Engineer: The target is a bacterial phosphohistidine phosphatase: MKRLTLIRHAKSAWGDPALDDFDRPLNSRGKTAAPRMGEHLARDGLCPDLIVSSPAKRARKTARLIARELDYPAEAILYRQQIYEAELDTLIELVHGLPEEEHVMLVGHNPGMSELGQWFNPEAPDWLPTCAVLTLELDIGAWQNAACGSGVIGRYDYPKKAR
The starting minibinder is: RRVQFTVRVLQGDELRDYYVVADLDDAGKLTITVQDLTAPGGRAVPARAFVRAIKGTDLVKVYIDYSDKDQAIIFEIPAADARDLIAILNN

Here is the predicted structure of the unmutated complex.
């Protein structure tokens, strides 16, 4: 049995034209939302064995803020350039190559994260809002066996979700 | 170089009209904005755009992610109609 948690990075700043996209930081809302979503994951017992993140500044900061709430050591986060603005096929290849940990958390970008969620389960949202958390339960023994339609949505949460 | 268009999409129960501008200046900087034409006093806000092929069809799925909402404008069009948009996004 495998569990995959997909996270779209938290809300980022748009206001500095001198920054490359890769270097855009979280805004104040994003810095607030990420620890809150990490706290929700901890309360629900959804702690990962492995966090894999895009190295882009906004994704890296999101991953680190969430990891802190999960008591997951920041130095144990794996960064993979191929997640940065990845298309669906690239993300599927990444999933097929994941270490054989039971619960992996991926931090990345839309549209790719939304496309991956729907690839696993067509009832997943068309568009994950920033800092959304989508947990998929997979009845597989190895990540290389992850297949289209093979996921059951275990939990879907996001910062503006009604209490 | 500049690509601009209006798109009507259903969001919830409401049809909304959006005006999208992608502008590539002489320095190679790409700026994308979106304006909700249905909203009174709407103004153009920064956005990002993505175009994805729909496997097994001649359609593409277009996503416009705009900065002040936690939602996207999502629509499908023939790939041939998206040619200029794809080209400017790949600058």
């Amino acid at each position: 049995m495998k569990r995959l948690t997909l996270i779209r990075h938290a809300k980022s700043a748009w206001g500095d034209p001198a920054l490359d996209d890769f270097d855009r930081p979280l805004n104040s809302r994003g810095k607030t939302a990420a620890p809150r979503m990490g706290e929700h994951l901890a309360r629900d017992g959804l702690c990962p064995d492995l966090i894999v993140s895009s190295p882009a500044k906004r994704a890296r900061k999101t991953a680190r803020l969430i990891a802190r709430e999960l008591d997951y050591p920041a130095e144990a986060i794996l960064y993979r350039q191929q997640i940065y603005e990845a298309e669906l096929d690239t993300l599927i290849e990444l999933v097929h190559g994941l270490p054989e940990e039971e619960h992996v958390m991926l931090v990345g970008h839309n549209p790719g994260m939304s496309e991956l969620g729907q690839w696993f389960n067509p009832e997943a949202p068309d568009w994950l809002p920033t800092c959304a958390v989508l947990t998929l339960e997979l009845d597989i023994g190895a990540w290389q066996n992850a297949a289209c339609g093979s996921g059951v949505i275990g939990r879907y949460d996001y910062p503006k979700k009604a209490r | 170089r500049r690509v601009q268009f209006t798109v009507r999409v259903l969001q919830g129960d409401e049809l909304r009209d959006y005006y999208v501008v992608a502008d590539l200046d002489d320095a190679g900087k790409l700026t994308i904005t979106v304006q909700d034409l249905t909203a009174p006093g709407g103004r153009a806000v920064p956005a990002r755009a993505f175009v994805r092929a729909i496997k097994g069809t001649d359609l593409v799925k277009v996503y416009i992610d705009y900065s002040d909402k936690d939602q996207a404008i999502i629509f499908e069009i023939p790939a041939a109609d998206a040619r200029d948009l794809i080209a400017i996004l790949n600058n």
Where do they meet?

Analyst: Binder strands and loops lie against the target's Trp14, Pro111 and Trp127, among charged target residues including Arg8, Asp21, Glu85 and Glu115. All structures and outcomes here are model predictions, and real binding may differ.

Engineer: The first trial substitutes R52L and A72E. What is the expected outcome?

Analyst: Likely much weaker binding. Binder Arg52 starts with a salt bridge to target Glu115, which leucine cannot make, and Glu72 puts a charge where alanine meets target Trp127. The variant has no reliable placement, so these explanations are tentative.

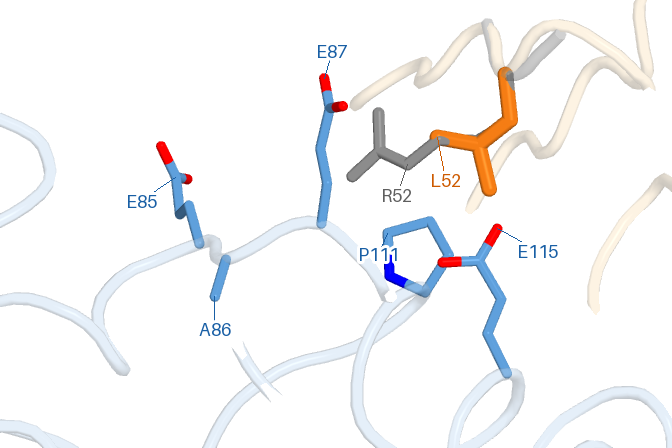
R52L overlaid on the earlier pose near target Glu87 and Glu115, with the old side chain gray, the new orange and target residues blue. Here and below, any dashes link polar atoms that lie close in one sampled model; a bond that most other predictions lack is treated as absent in the text.

Engineer: Do F50E and Q71E damage the interface?

Analyst: Yes, binding likely suffers. Binder Glu50 keeps phenylalanine's contact with target Pro111 but sits near target Glu85, suggesting repulsion. Binder position 71 only grazes target Trp127 either way.

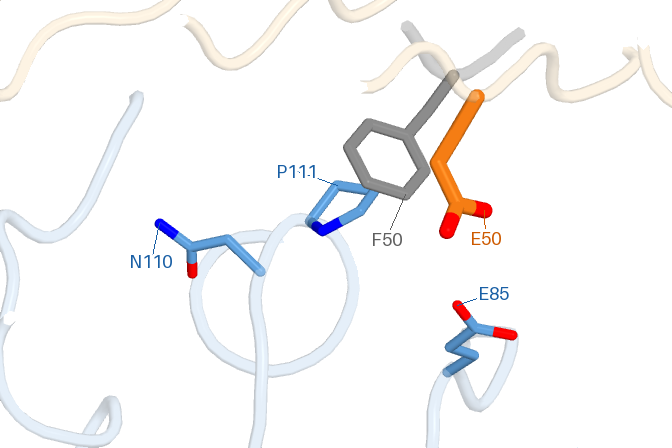
F50E beside target Glu85 and Pro111.

Engineer: Do A47D and F50L make a better or worse binder?

Analyst: A much worse one, by prediction. Binder Asp47 makes fuller contact with target Trp14, and Leu50 still meets target Pro111, but binder Arg48 loses its salt bridge to target Asp21. That loss, or removing the aromatic ring, may explain it.

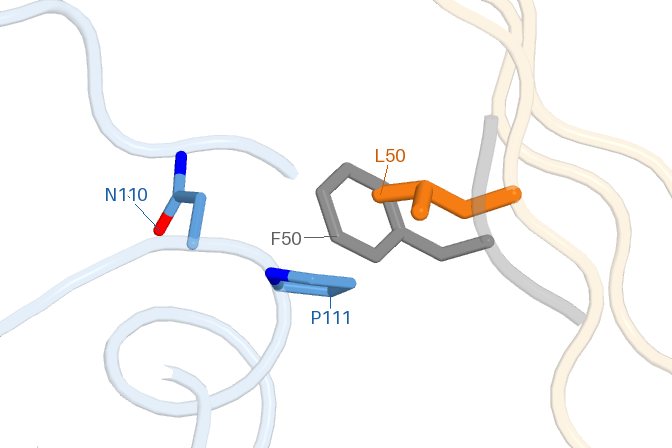
F50L beside target Asn110 and Pro111.

Engineer: Give the outlook for K69L with D70W.

Analyst: Likely severely impaired. Binder Trp70 rests against target Pro129 and Tyr158 but gives up aspartate's hydrogen bonds to target Thr130; Leu69 only brushes target Lys11. Added bulk seems a poor replacement for polar bonding in this loop.

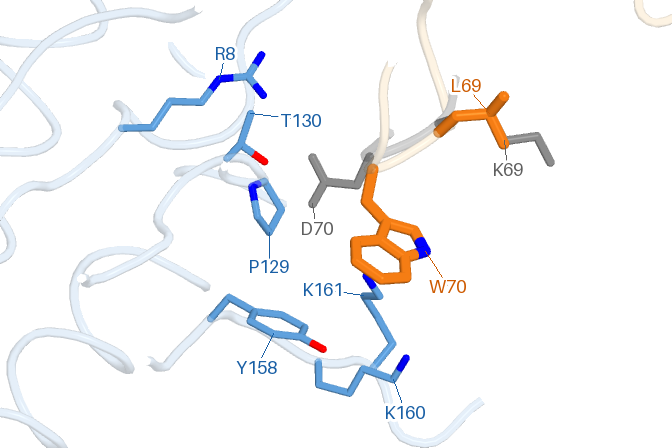
D70W and K69L near target Pro129, Thr130 and Tyr158.

Engineer: Do Y66R and A72G hurt binding?

Analyst: No, they likely help, and this becomes the incumbent, our best design so far. Binder position 66 has no consistent target contact either way. Gly72 touches target Trp127 less than alanine does, while binder Asp70 gains a backbone hydrogen bond to Trp127 and binder Ile74 reaches target Asp126. Removing the methyl may let the loop settle, though neither substitution is isolated.

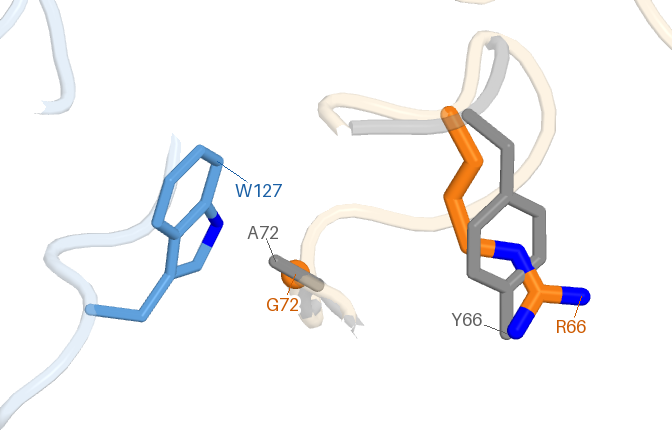
A72G and Y66R, with target Trp127.

Engineer: Better or worse with R48L and G72K?

Analyst: Far worse than the incumbent, as modelled. Binder Leu48 keeps contact with target Trp14 but loses arginine's salt bridge to target Asp21. Lys72 gains one with target Asp126, yet binder Asp70's backbone bond to target Trp127 disappears. The new pairing apparently cannot cover those losses.

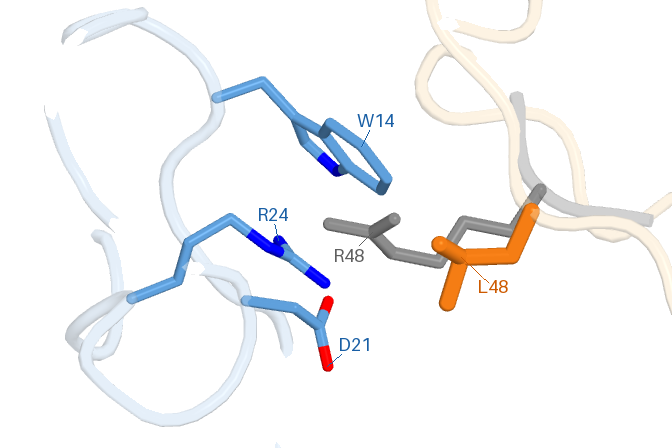
R48L near target Trp14, Asp21 and Arg24.

Engineer: What is expected from I32T and K55P?

Analyst: Likely improved binding, and both carry into the new incumbent. Binder position 32 stays off the interface, Pro55 gives up lysine's salt bridge to target Asp89, and binder Gln71 now lies against target Trp127. Proline may stiffen its loop, but the contacts do not clearly explain the gain.

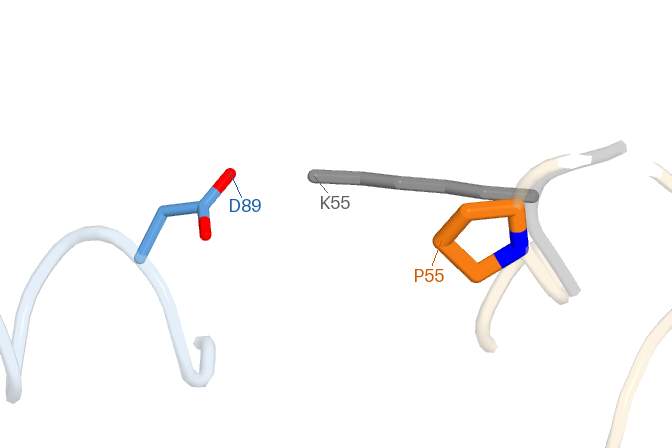
K55P, with target Asp89.

Engineer: Is the interface harmed by R52K and G72E?

Analyst: Yes, binding likely suffers greatly. The pose shifts, with binder Lys52 pairing with target Asp126 instead of Glu115, and binder Tyr63 losing its hydrogen bond to Glu115. Binder Glu72 pairs with target Arg8. Keeping a positive charge at 52 does not preserve the arrangement here, though either substitution could drive the shift.

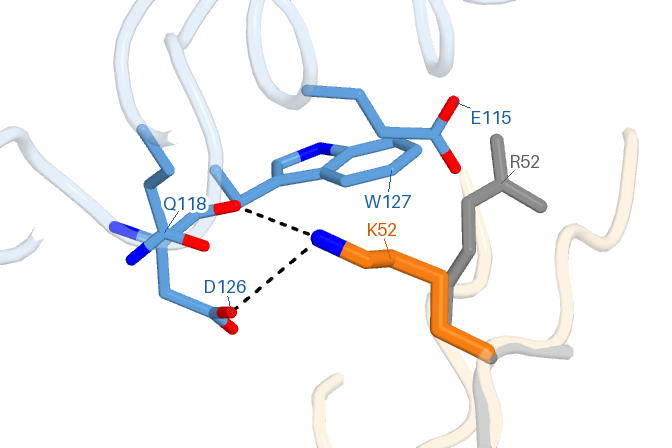
R52K, with the old binder overlaid on the new pose, near target Glu115, Asp126 and Trp127.

Engineer: Which way do P55K and G72A take the binder?

Analyst: Toward weaker predicted binding. These reversions restore binder Lys55's salt bridge to target Asp89 and Ala72's contact with target Trp127, but binder Asp70 loses a salt bridge to target Lys11 and a hydrogen bond to target Thr130. This suggests Pro55, Gly72 or both contribute to the earlier gains.

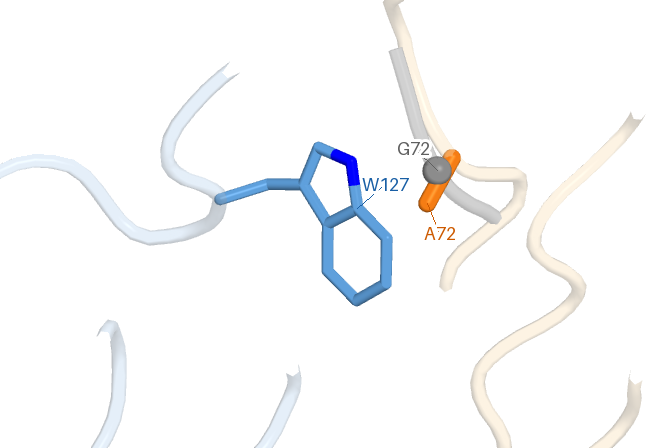
G72A beside target Trp127.

Engineer: How should R52M with D70S compare with the incumbent?

Analyst: Likely much weaker. Binder Met52 touches target Glu87 and Pro111 but cannot pair with Glu115. Binder Ser70 keeps the backbone bond to target Trp127 while losing Lys11, Pro129 and Thr130. Both substitutions remove charged anchors, so either may be costly.

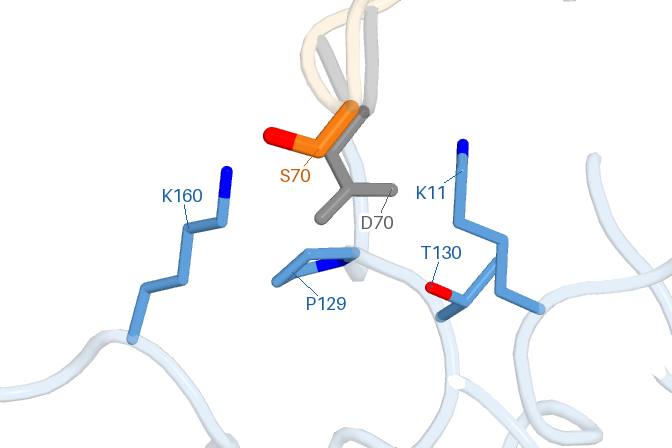
D70S near target Lys11, Pro129 and Thr130.

Engineer: Would R52Q and Y63G weaken the interface?

Analyst: Yes, predicted binding falls sharply. Binder Gln52 hydrogen-bonds to target Glu115 but offers no charge. Gly63 removes a binder ring that spans target Pro111 and Trp127 and also bonds to Glu115, probably leaving a central gap.

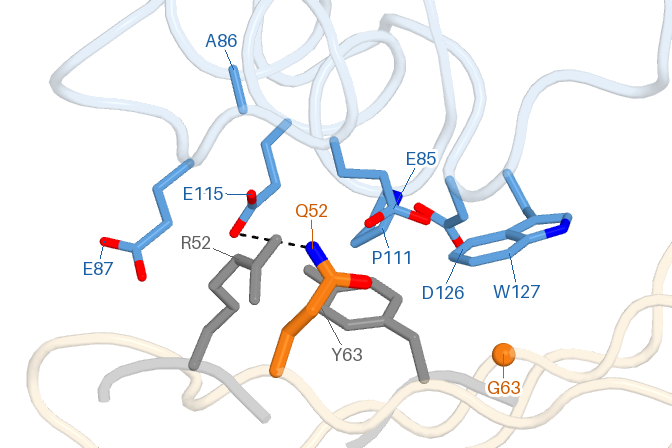
R52Q and Y63G near target Pro111, Glu115 and Trp127.

Engineer: Are D65E and S67P a gain or a loss?

Analyst: A predicted loss. Binder Glu65 retains the salt bridge to target Arg8 but leaves target Trp14, which Pro67 touches as serine does. Binder Gln71 slips from target Trp127. The longer acid or the stiffer loop may disturb the fit.

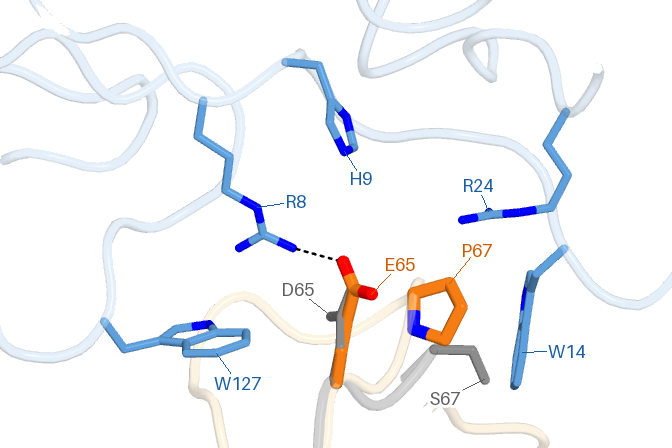
D65E and S67P near target Arg8, Trp14 and Trp127.

Engineer: State the expected result of F50L with R52Y.

Analyst: Likely impaired. Binder Leu50 moves from target Pro111 to Glu85, and Tyr52 bonds to Glu85's backbone instead of pairing with Glu115. Binder Tyr63 also loses its bond to Glu115. Binder Lys61 picks up that glutamate, apparently without making up the difference.

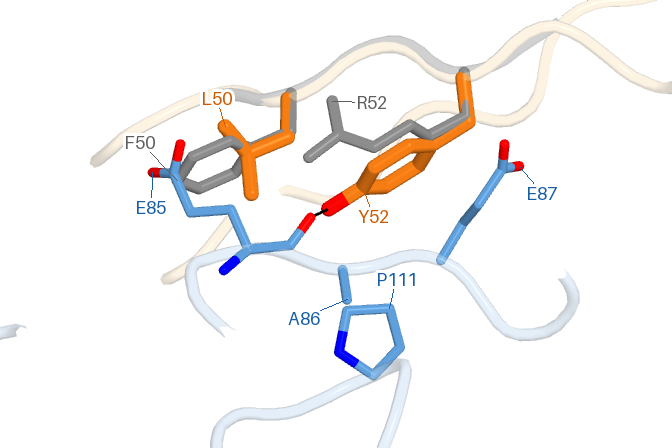
R52Y and F50L, with the old binder overlaid on the new pose, near target Glu85, Glu87 and Pro111.

Engineer: Do P46L and I64V cost anything?

Analyst: No, binding likely holds about level, and the incumbent stays. Binder Leu46 meets target Trp14 as proline does, and Val64, like isoleucine, only grazes target Trp127. Both preserve nonpolar character, which may be enough.

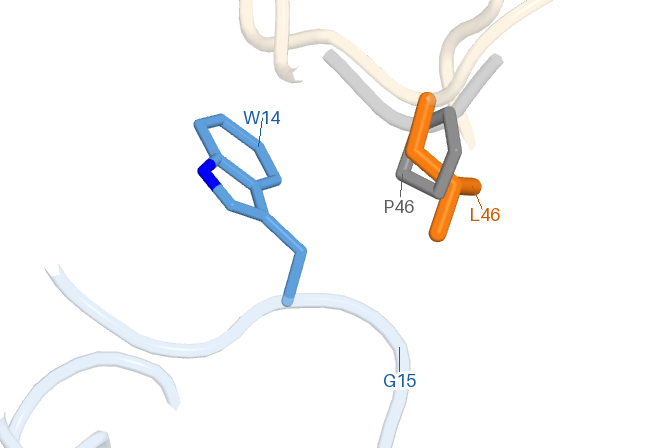
P46L beside target Trp14 and Gly15.

Engineer: Do D65I and A80K leave a stronger or weaker binder?

Analyst: A weaker one, by prediction. Binder Ile65 touches target Asn110 and Trp127 but loses the salt bridge to target Arg8. Helical position 80 of the binder stays off the interface, making the lost charge the likelier cause.

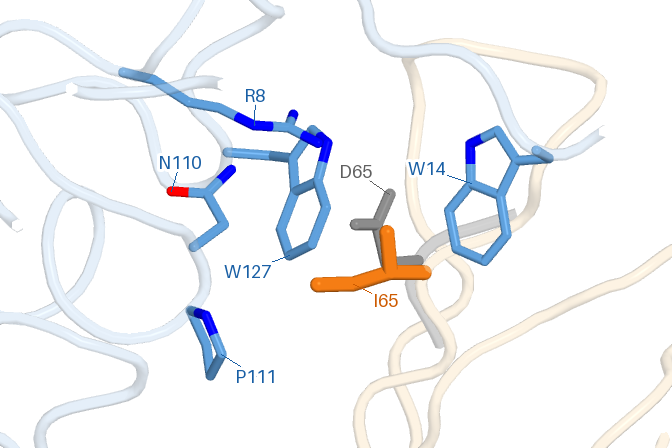
D65I near target Arg8, Asn110 and Trp127.

Engineer: What is the forecast for K29M and I64D?

Analyst: Likely far weaker, with no dependable pose. Methionine cannot make binder Lys29's side-chain hydrogen bond to the backbone of target Pro17. Binder Ile64 hardly meets the target, so a charge there may instead destabilize the binder's own sheet.

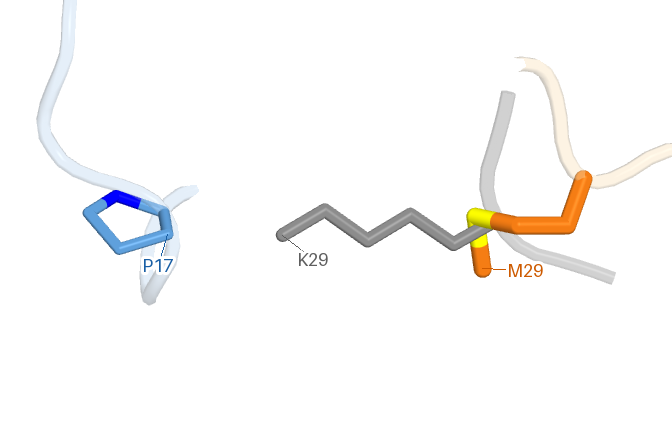
K29M overlaid on the earlier pose, with target Pro17.

Engineer: Which design is best overall?

Analyst: The one carrying I32T, K55P, Y66R and A72G, predicted to bind far better than the start, with a confidently modelled interface: RRVQFTVRVLQGDELRDYYVVADLDDAGKLTTTVQDLTAPGGRAVPARAFVRAIPGTDLVKVYIDRSDKDQGIIFEIPAADARDLIAILNN

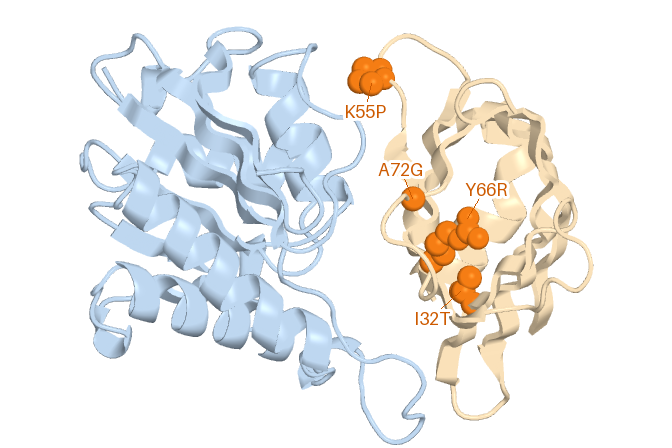
The final complex, with the target pale blue, the binder pale orange and side chains that differ from the start as orange spheres.

Engineer: What does this target want from a binder?

Analyst: The predictions favor nonpolar contact framed by matched charges, though paired substitutions leave individual contributions uncertain. Binder Phe50 and Tyr63 supply rings against target Pro111, with Tyr63 also reaching Trp127 and Glu115. Binder Arg48 pairs with target Asp21 and Glu85, and binder Arg52 with Glu115. Short acids suit binder position 65, facing target Arg8, and position 70, facing target Lys11 and Thr130. Binder Ile74 adds nonpolar contact with Trp127, and position 46 accepts proline or leucine against target Trp14.

The favored binder loops carry Pro55 and Gly72. The predictions discourage replacing Arg52, even with lysine, removing the rings or the acids, and placing charges at binder positions 50, 64 or 72. A new salt bridge alone is no assurance of better predicted binding.